Researcher: The target is a DUF5615 domain-containing protein from Bacteroidota: MPKPDDYSFVADENFDFAVVKQLRAKGFSVLAIAESFSSIPDPQVLQIAVDRQSILLTEDKDFGELVHRLRMAHCGILLVRLLKMDSAEKSERVIDVIMSQGNELVNSFSVLSNEQLRIRPAK

The starting nanobody is: QVQLVESGGGLVQAGGSLRLSCAASGSTSSIWLMGWYRQAPGKQRELVAAIFKTGVTIYADSVKGRFTISRGNAKNTVYLQMNSLSVEDTAVYYCAALVNKANDRFDDAKNVDYWGQGTQVTVSS

How does it sit on the target?

Modeller: Every structure and binding effect here is a computed prediction, not a measurement. Numbering runs sequentially along each chain, without an antibody scheme.

In the binder's CDR2, Phe52, Val56 and Ile58 cover a hydrophobic patch around target Phe37 and Ile48, while Thr54 hydrogen-bonds to target Asp51. Trp32 in CDR1 rests against target Arg52. The CDR3 backbone hydrogen-bonds to target Ser29 and Arg52. Further along that loop, Asp104 and Arg105 form salt bridges with target Arg24 and Glu35 respectively, and Phe106 lies against target Leu31, Ser36 and Phe37. This design is the first reference.

Researcher: What does the first step, F52W+F106W, do?

Modeller: It is predicted to weaken binding. Both binder phenylalanines touch target Phe37, and larger rings may crowd that area. The variant cannot be placed reliably, though, and this step does not separate the edits.

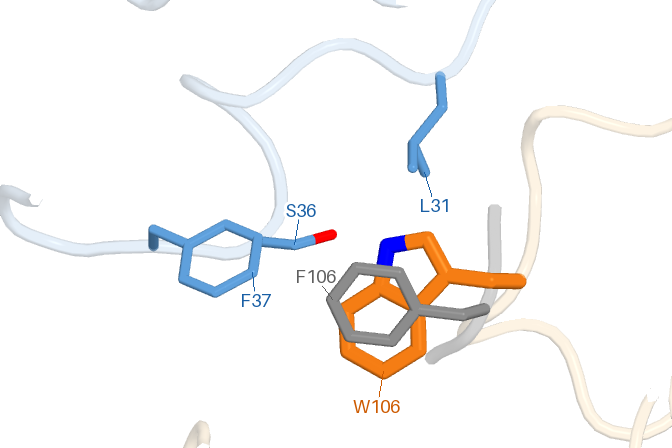
F106W overlaid on the reference pose, with the old side chain gray, the new one orange, and target Leu31, Ser36 and Phe37 blue. The close-ups each come from a single predicted structure, whose polar contacts are dashed; the text goes by what most predictions agree on, which may be fewer bonds.

Researcher: And A102R, in CDR3?

Modeller: This is predicted to strengthen binding, and it becomes the reference. Alanine offers only a backbone hydrogen bond to target Ser29. Arginine keeps it, forms a salt bridge with target Asp5, and hydrogen-bonds to the backbone of target Pro4, Asp5 and Tyr7. That reach probably outweighs the backbone bonds to target Ser29 that its neighbours lose.

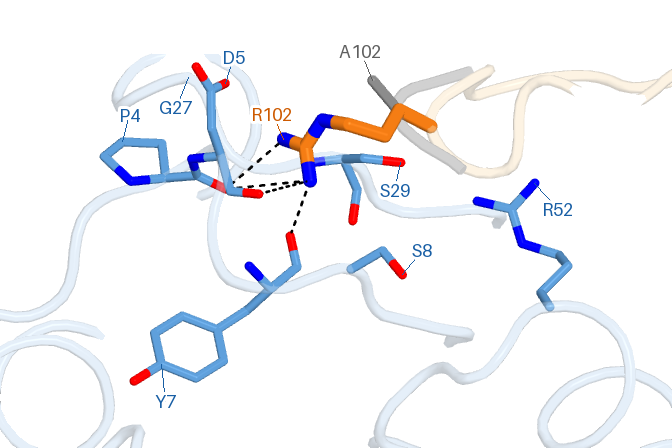
A102R with target Pro4, Asp5, Tyr7 and Ser29.

Researcher: What about D104Y?

Modeller: It is predicted to weaken binding greatly. In the reference, binder Asp104 pairs with target Arg24 and hydrogen-bonds to the backbone of target Val30. Tyrosine is bulky and uncharged, so losing the salt bridge is a likely cause, although its own contacts are uncertain.

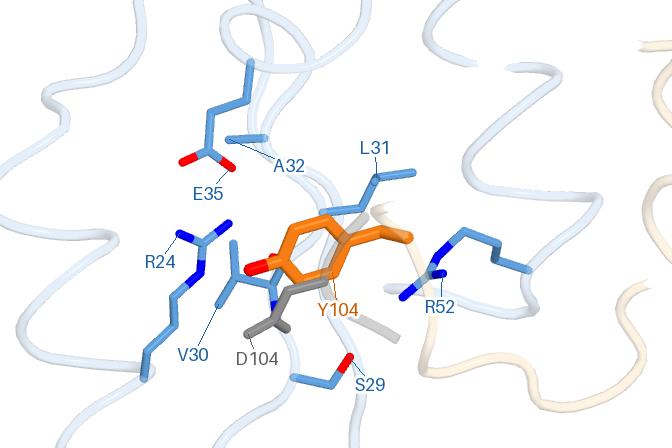
D104Y overlaid on the reference pose, near target Arg24, Ser29 and Val30.

Researcher: How does F106N fare?

Modeller: Binding is predicted to weaken sharply. The variant has no dependable pose, but a polar amide is presumably a poor replacement for a ring lying against target Leu31 and Phe37.

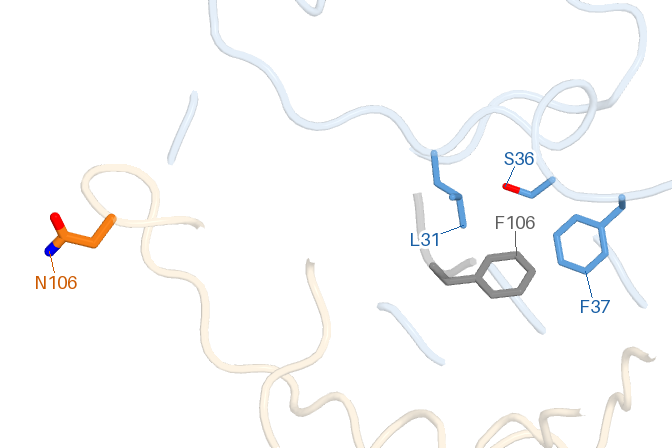
F106N overlaid on the reference pose, beside target Leu31, Ser36 and Phe37.

Researcher: What happens with D104P?

Modeller: This too is predicted to weaken binding greatly. Proline cannot replace aspartate's charge pairing with target Arg24, and it may also distort the loop. Where it would settle is unclear.

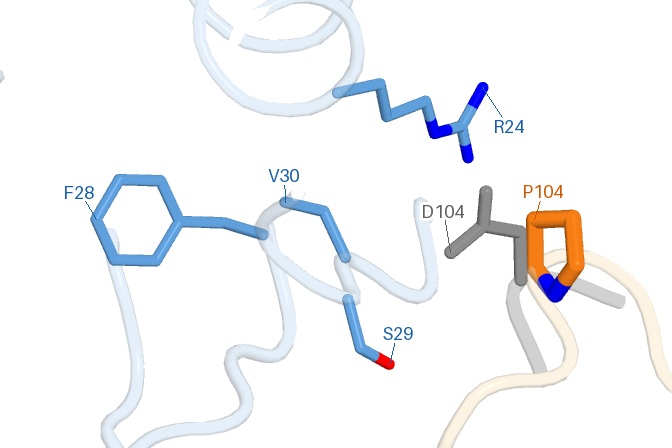
D104P with target Arg24, Phe28, Ser29 and Val30.

Researcher: And F106Y?

Modeller: It is predicted to weaken binding, though less than asparagine. Tyrosine keeps the ring but adds a hydroxyl, which may be hard to accommodate beside target Leu31 and Phe37. No trustworthy pose is available to check that.

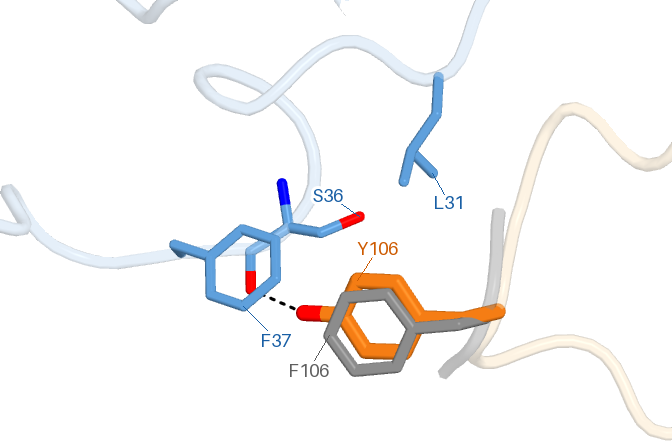
F106Y with target Leu31, Ser36 and Phe37.

Researcher: What does D104L do?

Modeller: It is predicted to weaken binding severely, again with uncertain placement. Leucine branches like aspartate, but its side chain can neither pair with target Arg24 nor form hydrogen bonds. With tyrosine, proline and leucine all faring so poorly, the carboxylate seems to be what matters.

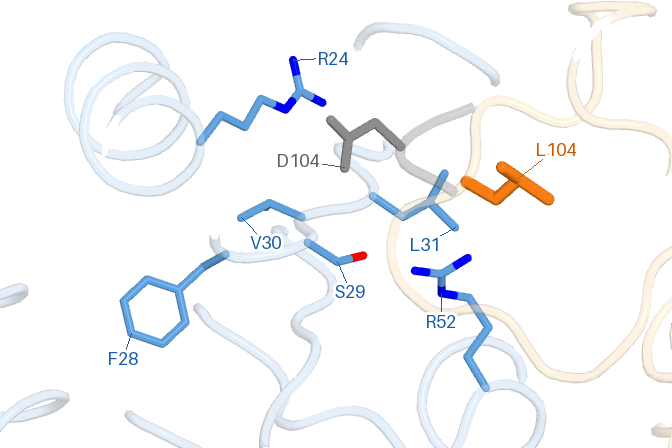
D104L overlaid on the reference pose, near target Arg24, Ser29 and Val30.

Researcher: How about F52L+R102M?

Modeller: Together they are predicted to weaken binding greatly. Leucine removes the binder's ring from target Phe37 and Ile48, while methionine lacks the charged group that engages target Asp5 and the nearby backbone. Either loss could be responsible, and the new contacts cannot be read with confidence.

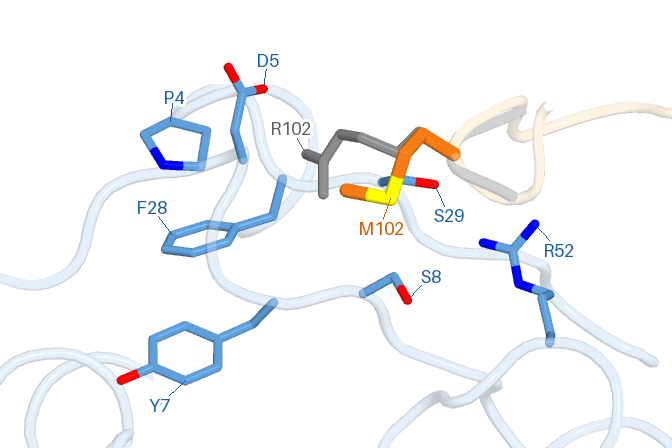
R102M with target Pro4, Asp5, Tyr7 and Ser29.

Researcher: And N103V+F106I?

Modeller: The pair is predicted to strengthen binding, so both edits enter the reference. Binder Val103 keeps asparagine's backbone hydrogen bond to target Arg52. Binder Ile106 still meets target Leu31 and Phe37, though no longer Ser36, so a ring appears unnecessary there.

Elsewhere, binder Lys64 and Asp104 gain hydrogen bonds to target Ser38 and Ser29 respectively, while binder Arg102 loses its salt bridge to target Asp5. Neither edit can be credited alone.

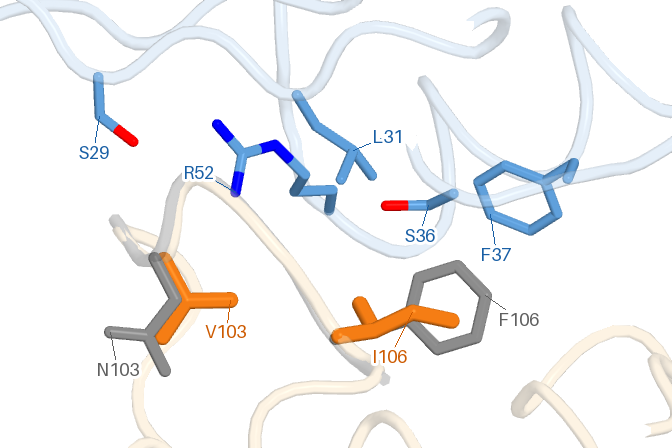
N103V+F106I with target Ser29, Leu31, Ser36, Phe37 and Arg52.

Researcher: What comes of F52Y+R105K?

Modeller: This step is predicted to weaken binding. Tyrosine keeps contact with target Ile48 but loses target Phe37 and Asp51. Lysine still touches target Glu35, without arginine's hydrogen bond to its backbone. Binder Thr54 also loses its hold on target Asp51. New contacts, such as binder Val56 with target Ile40, apparently do not compensate, and either edit could carry the cost.

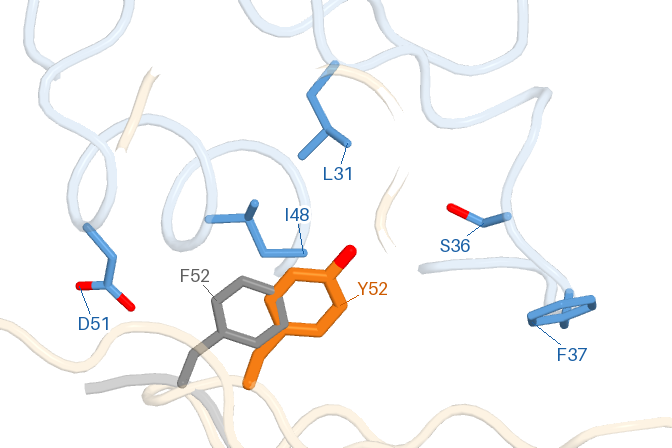
F52Y with target Phe37, Ile48 and Asp51.

Researcher: What about W32E, in CDR1?

Modeller: Binding is predicted to weaken. Glutamate trades tryptophan's packing against target Arg52 for a salt bridge, but it also brings a negative charge close to target Asp51, and binder Thr54 loses its backbone bond to that aspartate. Repulsion and lost packing plausibly outweigh the new pairing, so a charged partner's neighbours deserve attention too.

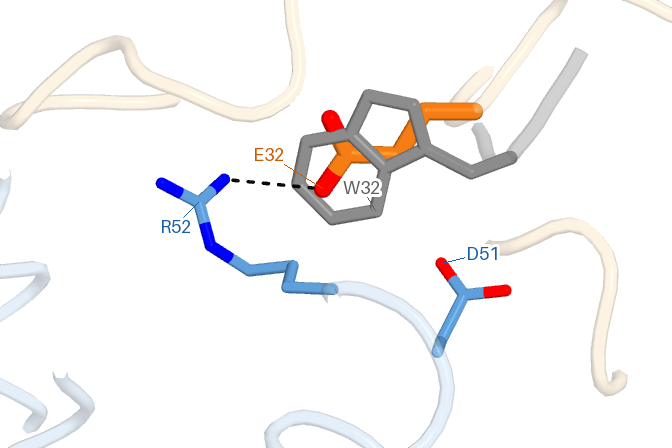
W32E with target Asp51 and Arg52.

Researcher: How does I106P fare?

Modeller: It is predicted to strengthen binding greatly, and it is carried forward. Proline touches target Leu31 and Phe37 just as isoleucine does, and the gains appear around it. Binder Asp104 now nestles against target Val30, and binder Arg105 and Asp107 hydrogen-bond to target Ser36. Proline restricts the backbone, so it may hold CDR3 in a shape that suits this surface while still supplying a nonpolar contact.

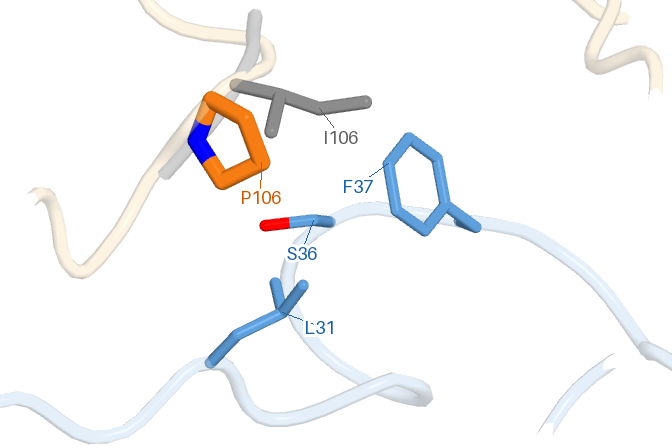
I106P with target Leu31, Ser36 and Phe37.

Researcher: And V56I, in CDR2?

Modeller: That edit is predicted to weaken binding sharply. Both side chains meet target Gln44, Gln47 and Ile48, so their own contacts do not explain it. Nearby, target Asp51 loses packing with binder Trp32 and Phe52 and the backbone bond with binder Thr54, though it gains a hydrogen bond from that tryptophan. The extra carbon may push CDR2 out of a close fit.

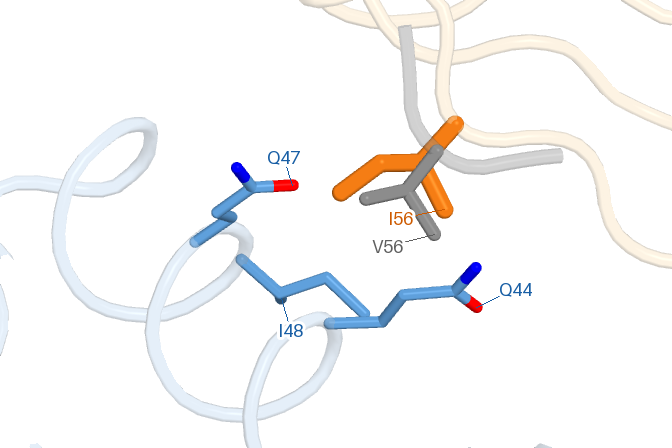
V56I with target Gln44, Gln47 and Ile48.

Researcher: What does F52W do on its own?

Modeller: It is predicted to weaken binding greatly. Tryptophan still reaches target Phe37 and Ile48, but loses phenylalanine's contact with target Asp51, and binder Trp32 slips off that residue too. The site seems to fit phenylalanine closely, with little tolerance for a larger ring.

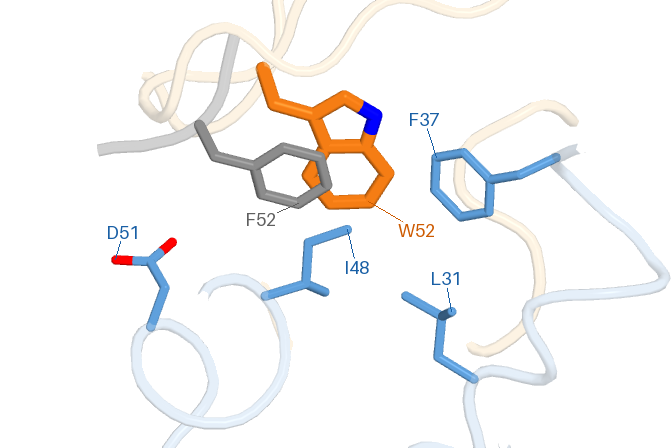
F52W with target Leu31, Phe37, Ile48 and Asp51.

Researcher: And Y59L?

Modeller: Predicted binding is essentially unchanged, and the reference keeps tyrosine. Neither residue makes a lasting contact with the target from this CDR2 position, which probably explains the indifference.

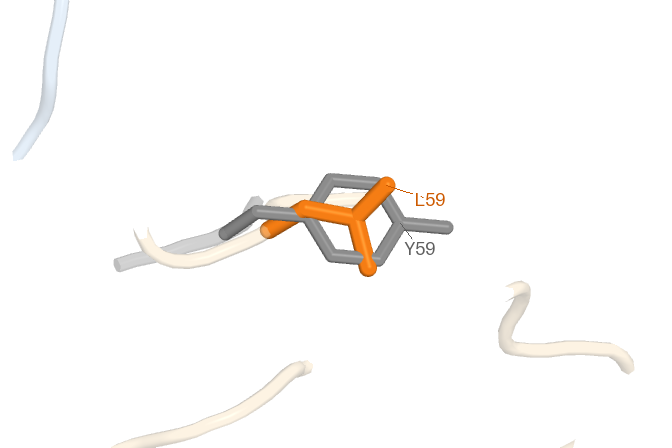
Y59L, with no target residue close enough to be drawn.

Researcher: Which design is best overall?

Modeller: The one carrying A102R+N103V+F106P relative to the start. It is predicted to bind far more strongly than the starting design, and its interface is modelled with confidence.

Its sequence is: QVQLVESGGGLVQAGGSLRLSCAASGSTSSIWLMGWYRQAPGKQRELVAAIFKTGVTIYADSVKGRFTISRGNAKNTVYLQMNSLSVEDTAVYYCAALVNKRVDRPDDAKNVDYWGQGTQVTVSS

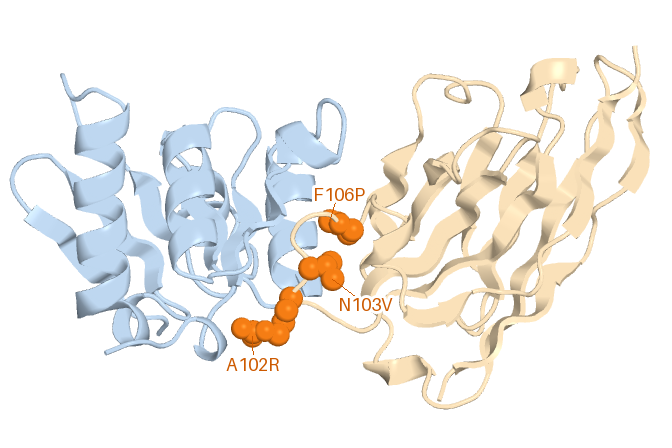
The whole final complex, with the target pale blue, the binder pale orange, and the side chains from A102R+N103V+F106P as orange spheres.

Researcher: So what does this target want from a binder?

Modeller: The predictions favor a closely fitted CDR2, with Phe52, Val56 and Ile58 over the patch around target Phe37 and Ile48, and Thr54 hydrogen-bonded to target Asp51. Beside them, binder Trp32 supplies a broad ring against target Asp51 and Arg52.

In CDR3, they favor a long hydrogen-bond donor, Arg102, reaching target Asp5, and a carboxylate, Asp104, facing target Arg24. Binder position 103 makes its contact through a backbone bond, and binder Arg105 hydrogen-bonds to target Glu35 and Ser36. Binder position 106 does best with a compact nonpolar residue against target Leu31 and Phe37, proline above all.

On the binder, the predictions argue against removing the charge at 104, placing polar groups at 106, enlarging 52 or 56, and putting an acid at 32.